Researcher: How does a nanobody grip a site where exposed aromatic rings sit among acidic side chains? The target is a DUF4537 domain-containing protein from an Acidobacteriota bacterium.

Target: MPAKAEFKPKAGDRVLAEWGSETFEEATIKSVEGGKAQVVFGDNSENSVKLPEEVMPIPSTAIKVAPGDYVLGQYPFQKAMWIGGRVNSANGATVNIKFSNTDADSDVPADKVVKAPDYMIPAIKKDLNQ

Starting nanobody: QVQLQESGGGLVQPGGSLRLSCAASGSTSGIKRMGWYRQAPGKQREQVATISALGATDYADSVKGRFTISRDNAKNTVYLQMNSLKPEDTAVYYCNAMNKIDDGKAAVSWGQGTQVTVSS

Folding the sequences together gives this model.
């Protein structure tokens, strides 16, 4: 399904929204105005994010990924957080992702992985020893 | 970076209680979430409970109603009150913190763990 053509976030929608330079977090849209959305994260903190690039739908199906791809993956130990990483391997049901140089790599369900937005890739590469 | 120190683990009989503490030190101003995770021998590490800086909590289904996470913001410390303990709760319990560092990246820190053993 082409997400760009059909993604018109509105108040009440559950989305992934930019939390940091390499991280989206699951959020609820509070309001949309002037090319921005006000979002509420699970801890009740808020952020104003730019549309369309700083928001995306929460995925419902697995994507195809290959070793070396840059992705955002649902972090297994804080599942609202979708953190930038690099794919080590994928087997159709599970994607093994390197999230950091200091922690063990993690298995993430394949339907909890998205391609990293292009604008985030340089930061992810830098943090993983690019 | 954030350093985490767990305490409060031990040996307890089924039905007993323990209170775990996790003190955070170092660059603590950016901590957004802290939590407790556990790992039994031969098992994957799993979430037990998390708490945000604003007090929002989340619990694993297996511990709801028995465990309570709380925090003291002034001390950058979180606590896990564990009641009605069962042998299945036996594990090393790890504290975890997620903070935003200066360039906006999420950074994750783990403590070294504290053993909880529930046996008769």
């Amino acid at each position: 399904m082409p997400a760009k053509a059909e993604f018109k976030p509105k108040a009440g929608d559950r989305v992934l929204a930019e939390w940091g330079s390499e991280t989206f977090e699951e959020a609820t849209i509070k309001s949309v105005e002037g090319g921005k959305a006000q979002v509420v994260f699970g801890d009740n903190s808020e952020n104003s994010v730019k549309l369309p690039e700083e928001v995306m739908p929460i995925p419902s199906t697995a994507i195809k990924v290959a070793p070396g791809d840059y992705v955002l993956g649902q972090y297994p130990f804080q599942k609202a957080m979708w953190i930038g990483g690099r794919v080590n391997s994928a087997n159709g049901a599970t994607v093994n992702i390197k999230f950091s140089n200091t922690d063990a790599d993690s298995d993430v369900p394949a339907d909890k992985v998205v391609k990293a937005p292009d604008y985030m890739i340089p930061a992810i590469k830098k943090d993983l020893n690019q | 970076q954030v350093q985490l120190q767990e305490s409060g683990g031990g040996l307890v009989q089924p039905g007993g209680s323990l209170r775990l503490s996790c003190a955070a030190s170092g660059s603590t101003s950016g901590i957004k979430r802290m939590g407790w995770y556990r790992q039994a021998p031969g098992k994957q590490r799993e979430q037990v409970a998390t708490i945000s800086a604003l007090g929002a909590t989340d619990y694993a289904d297996s511990v709801k109603g028995r465990f309570t996470i709380s925090r003291d913001n002034a001390k950058n410390t979180v606590y896990l009150q564990m009641n009605s303990l069962k042998p299945e709760d036996t594990a090393v319990y790890y504290c975890n913190a997620m903070n935003k560092i200066d360039d906006g990246k999420a950074a994750v820190s783990w403590g070294q763990g504290t053993q909880v053993t529930v046996s008769s």

Modeller: It has to cover greasy surface while leaving charges solvated or paired. All structures and binding effects here come from computation rather than measurement. Numbering is sequential along each chain, not by an antibody scheme.

Researcher: Take L54F with A106R. In CDR2, L54 touches target S45; in CDR3, A106 touches target W19.

Modeller: The variant underperforms the start in silico. It has no reliable placement; either larger side chain might crowd the interface.

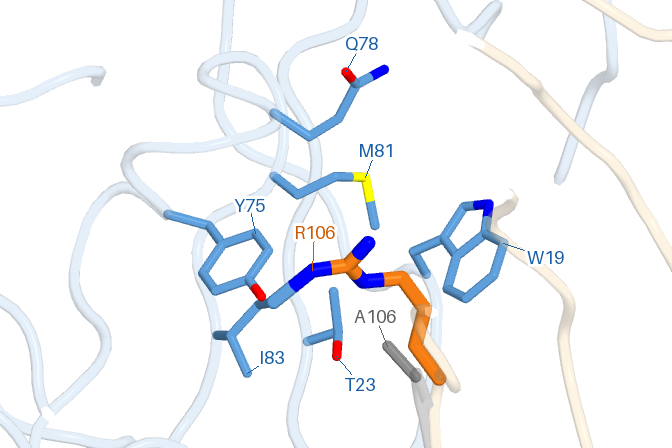
A106R near target W19 and I83, with the old side chain gray, the new orange and target residues blue. The close-ups each come from a single predicted structure, whose polar contacts are dashed; the discussion ignores those that don't recur across predictions.

Researcher: And K105T? This CDR3 lysine lies against target E22 and forms a salt bridge with target D127.

Modeller: The modelled interaction gets weaker. The new geometry is uncertain, but threonine cannot supply the charge that paired with D127, a likely cost.

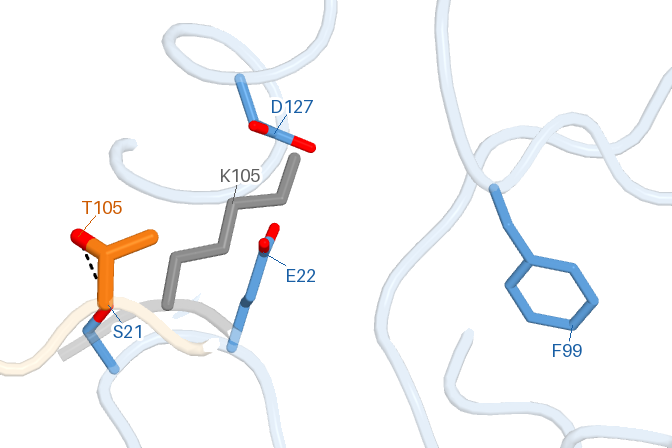
K105T beside target S21, E22 and D127.

Researcher: What about A97S, where the CDR3 alanine only grazes target Q78?

Modeller: It is predicted to bind more tightly and becomes the running best. Serine also just grazes Q78, but binder K32 gains contact with target M81, and binder R33 hydrogen-bonds to Q78, suggesting an indirect effect.

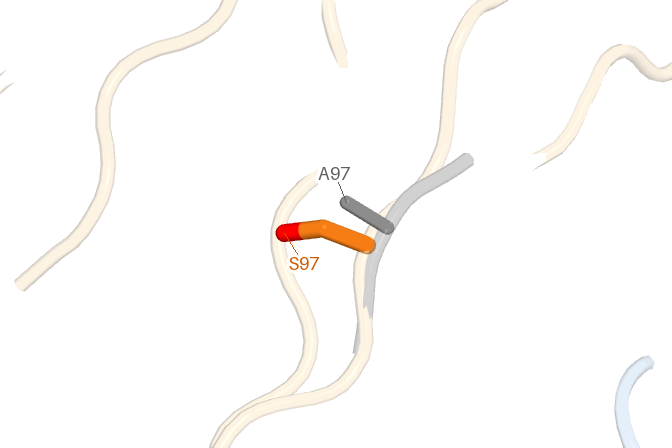
A97S, with no target residue close enough to draw.

Researcher: M98Q with A106Q? In CDR3, M98 contacts target Y75, Q78 and M81, while A106 meets target W19.

Modeller: Predicted binding is far weaker, with no dependable structure. Polar amides may suit this largely hydrophobic patch poorly, though neither edit is isolated.

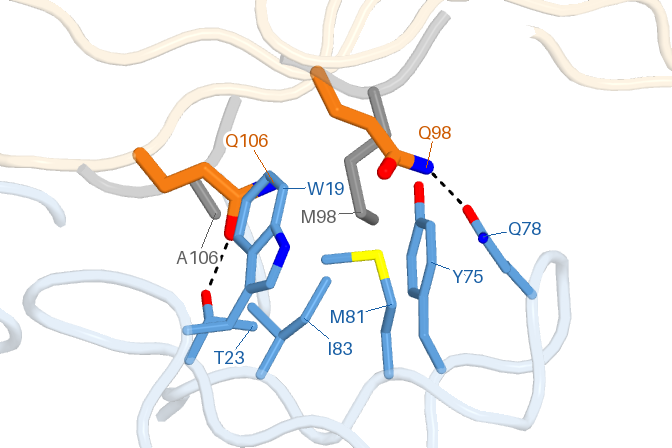
M98Q and A106Q among target W19, Y75, Q78 and M81.

Researcher: K100V? This CDR3 lysine rests against target W19 and hydrogen-bonds to its backbone.

Modeller: It underperforms by a wide margin in silico. Its contacts are unresolved, but valine lacks a side-chain donor and probably the reach to lie along the ring.

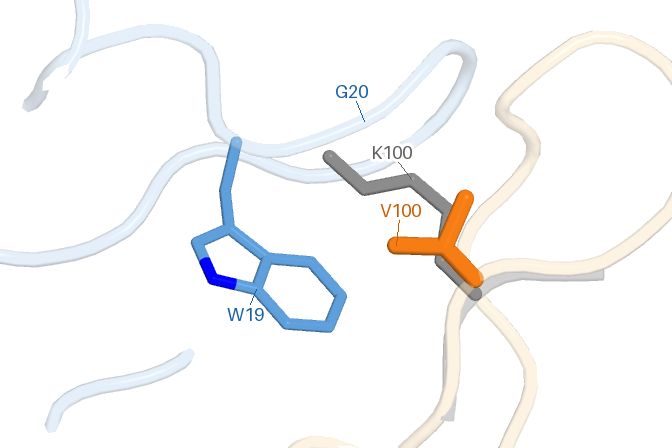
K100V beside target W19 and G20.

Researcher: How does K32R fare? In the running best, this CDR1 lysine touches target W19 and M81 and forms salt bridges with target E25 and D43.

Modeller: It is predicted to bind more weakly, and its placement is unclear. Since the charge is retained, arginine's broader tip may be the difficulty.

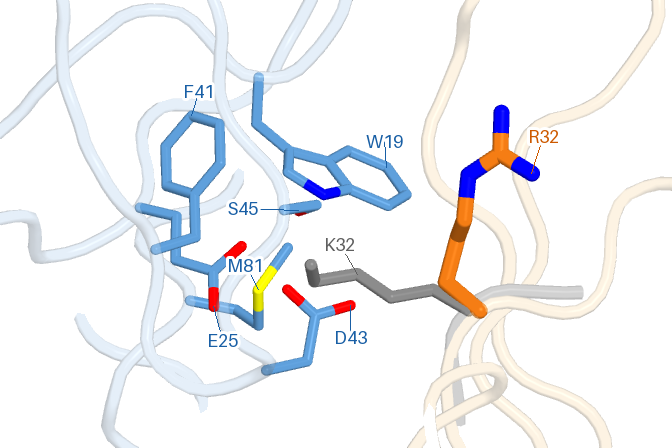
K32R among target W19, E25, D43 and M81.

Researcher: L54A with M98W? The leucine meets target S45, the methionine target Y75, Q78 and M81.

Modeller: The modelled interaction gets much weaker, without a trustworthy arrangement. Tryptophan may be too bulky, alanine may give up useful contact, or both.

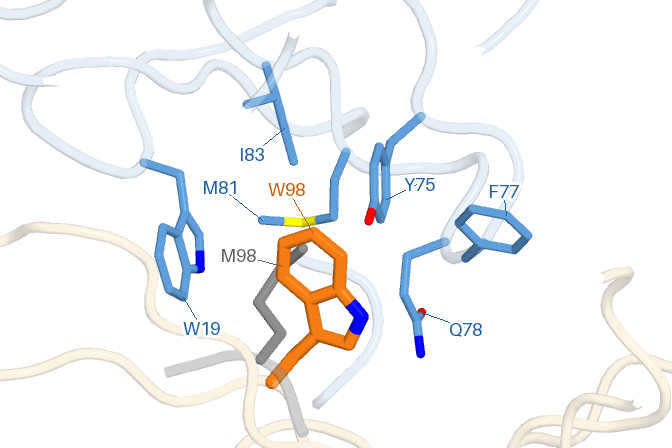
M98W near target W19, Y75, Q78 and M81.

Researcher: K32Q with S52Y? K32 contacts target W19, M81, E25 and D43; S52, in CDR2, also touches D43.

Modeller: Much weaker binding is predicted. No clear geometry emerges, but glutamine cannot form salt bridges, and tyrosine could crowd D43.

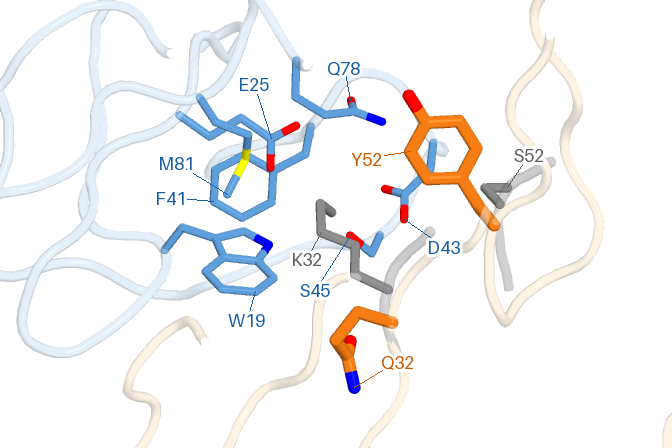
K32Q and S52Y near target W19, E25 and D43.

Researcher: What does M98F do, replacing the methionine against target Y75, Q78 and M81?

Modeller: It outperforms the running best in silico and is carried forward. Phenylalanine keeps Q78 and M81, leaves Y75 and reaches target W19 and I83, so its flat ring probably fills the patch better. Binder Y37 gains a hydrogen bond to Q78 as binder N96 loses one, and binder A106 leaves W19.

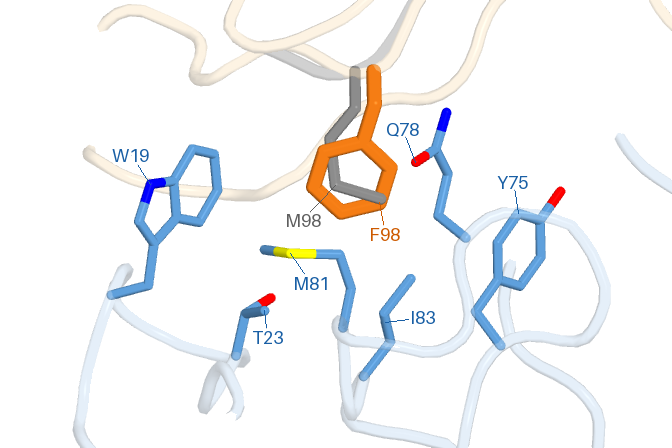
M98F among target W19, Q78, M81 and I83.

Researcher: S52N with V108L? S52 touches target D43, and V108, in CDR3, touches target Y75.

Modeller: This pair is predicted to bind far more weakly. Both contacts persist, but binder K32 loses target M81 and its salt bridges to target E25 and D43. The extra bulk may shift how the nanobody sits.

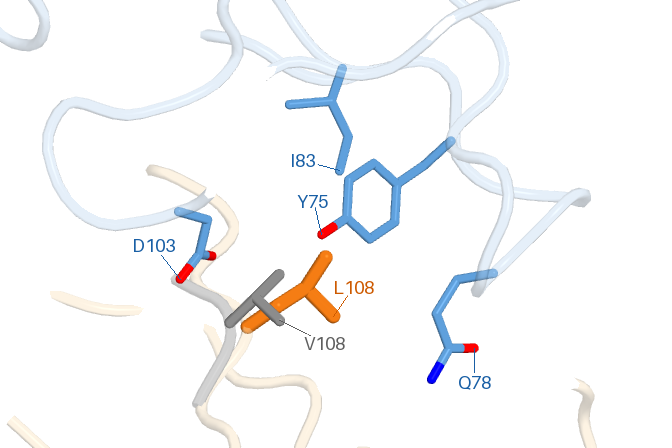
V108L near target Y75, Q78 and I83.

Researcher: S52A with G104S? S52 meets target D43, while the CDR3 glycine's backbone hydrogen-bonds to target S21.

Modeller: The modelled interaction weakens. Alanine still touches D43 and the backbone bonds survive, so the contacts do not explain it.

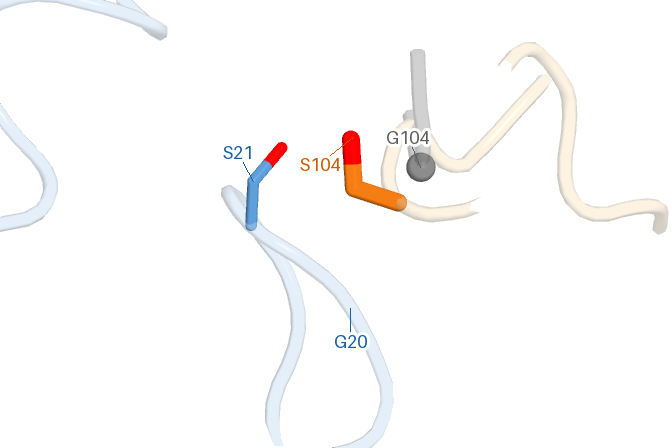
G104S beside target G20 and S21.

Researcher: I101R with K105T, both in CDR3? I101 has no steady partner. K105 touches target E22, pairs with target D127 and bonds through its backbone to target S21.

Modeller: Tighter binding is predicted, and both edits stay. R101 now pairs with D127, while T105 keeps S21 and E22. Binder A106 gains a backbone hydrogen bond to E22, though binder R33 loses its salt bridge to target E25. K105T alone underperformed earlier, so arginine plausibly compensates by taking over D127.

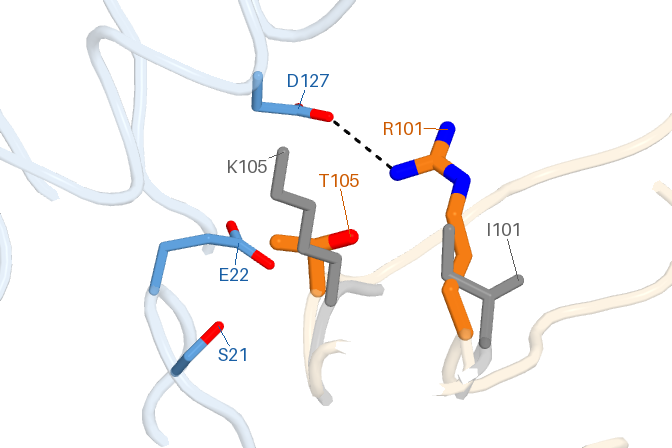
K105T and I101R near target S21, E22 and D127.

Researcher: N96Y with F98Q? In CDR3, N96 brushes target Q78, and F98 contacts target W19, Q78, M81 and I83.

Modeller: The variant underperforms heavily in silico and cannot be placed reliably. Losing the ring at 98 could be responsible, though the tyrosine may contribute.

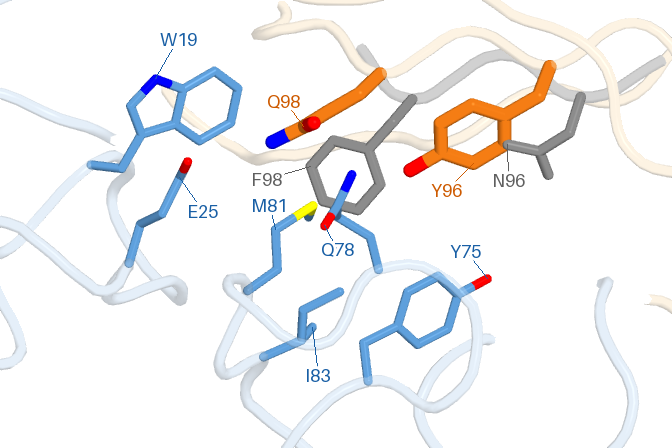
F98Q and N96Y near target W19, Q78, M81 and I83.

Researcher: And F98N, replacing that same ring against target W19, Q78, M81 and I83?

Modeller: The modelled interaction gets far weaker. Asparagine touches W19 and hydrogen-bonds to Q78, but misses M81 and I83. Binder K32 loses target M81, E25 and D43, while binder R33 picks up both acids and binder A106 regains W19. These gains apparently cannot replace hydrophobic filling.

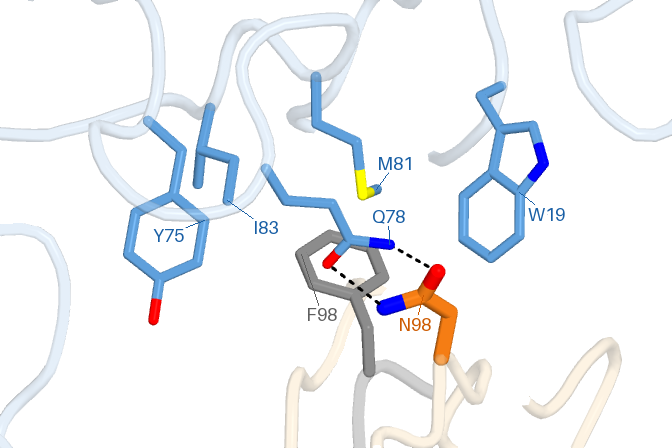
F98N among target W19, Q78, M81 and I83.

Researcher: A106P? The alanine's backbone now hydrogen-bonds to target E22.

Modeller: It is predicted to bind more weakly. Proline touches E22 but loses the bond, possibly because it has no backbone NH or constrains the loop.

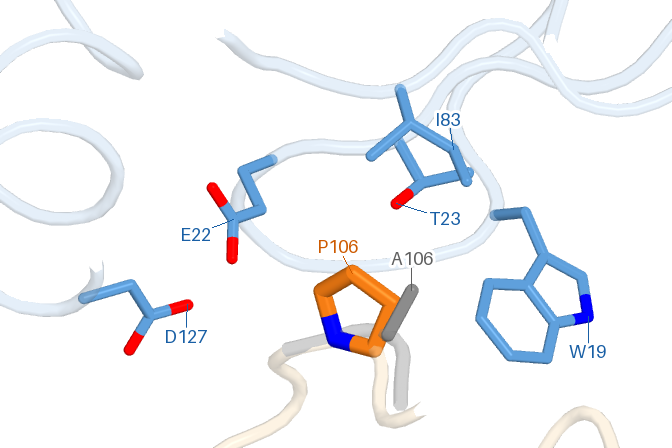
A106P near target W19, E22 and I83.

Researcher: K32R with N99W? K32 sits against target W19, M81, E25 and D43; N99, in CDR3, skims W19.

Modeller: Predicted binding drops sharply, leaving the geometry uncertain. K32R already underperformed alone, and a bulky tryptophan may add crowding.

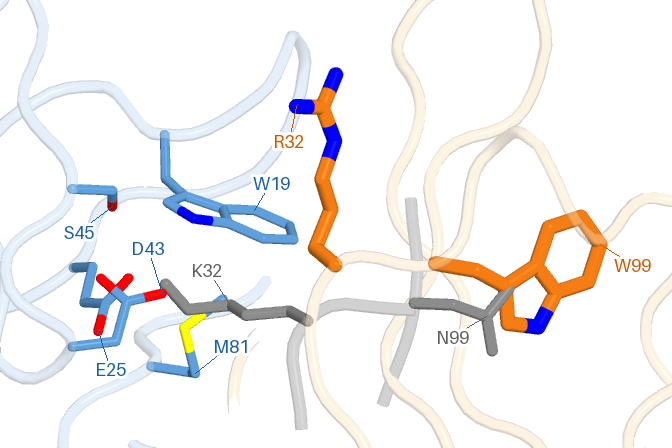
K32R and N99W near target W19, E25, D43 and M81.

Researcher: What about F98Q alone, at the position touching target W19, Q78, M81 and I83?

Modeller: It greatly underperforms in silico, so the loss needs no accompanying edit. Its contacts are unresolved, but an amide again seems a poor match for this patch.

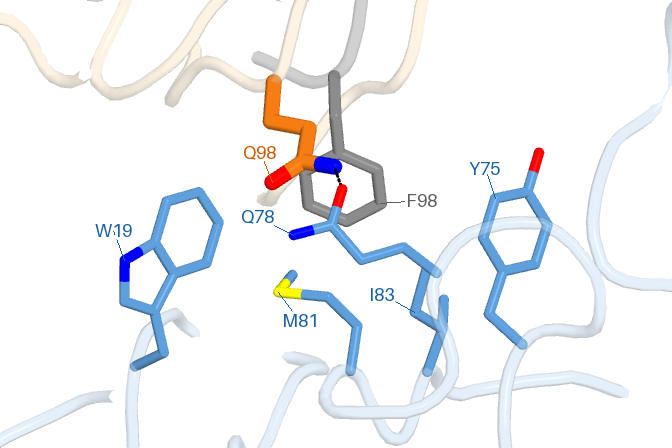
F98Q among target W19, Q78, M81 and I83.

Researcher: R33T with A56V? In CDR1, R33 touches and hydrogen-bonds to target Q78; in CDR2, A56 meets target D43.

Modeller: The modelled interaction gets stronger, and both edits are kept. T33 touches Q78 without the hydrogen bond, V56 stays against D43, and binder L54 gains target N44. A smaller residue at 33 or a fuller one at 56 may let CDR2 settle closer; their effects cannot be separated.

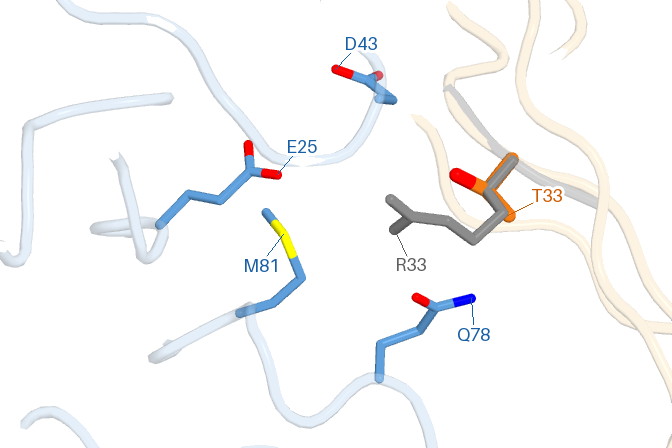
R33T near target E25, D43, Q78 and M81.

Researcher: Which variant ranks highest overall?

Modeller: The one carrying R33T, A56V, A97S, M98F, I101R and K105T. It is predicted to bind far more tightly than the start, with a confidently modelled interface.

Its sequence: QVQLQESGGGLVQPGGSLRLSCAASGSTSGIKTMGWYRQAPGKQREQVATISALGVTDYADSVKGRFTISRDNAKNTVYLQMNSLKPEDTAVYYCNSFNKRDDGTAAVSWGQGTQVTVSS

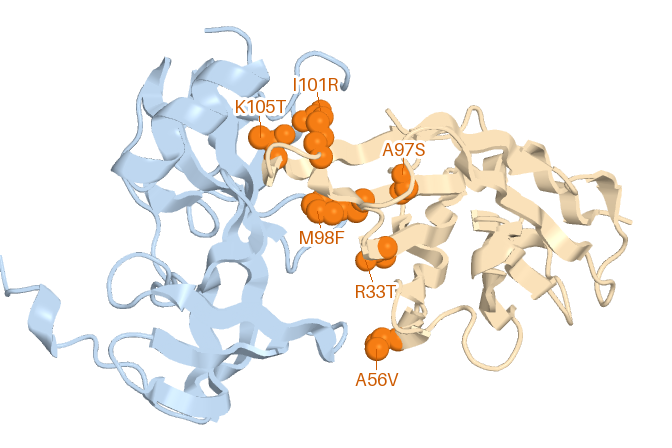
The final complex, with the target pale blue, the binder pale orange and side chains that differ from the start as orange spheres.

Researcher: So what does this target want from a binder?

Modeller: The predictions favor phenylalanine at binder position 98, against target W19, Q78, M81 and I83. They favor lysine at 32, pairing with target E25 and D43, lysine at 100, along W19, and a positive charge within reach of target D127, here from R101. The CDR3 backbone from 103 to 106 hydrogen-bonds to target S21 and E22, while framework residues Y37, R45 and W110 surround target F77. Serine at 97 is favored, as are T33 and V56 together.

On the binder, they argue against amides at 98, arginine at 32, valine at 100 and proline at 106, and against leaving target D127 unpaired. Tryptophan at 98 and extra bulk at 52, 54, 96, 99 or 108 also look unfavorable, though that evidence comes only from paired edits.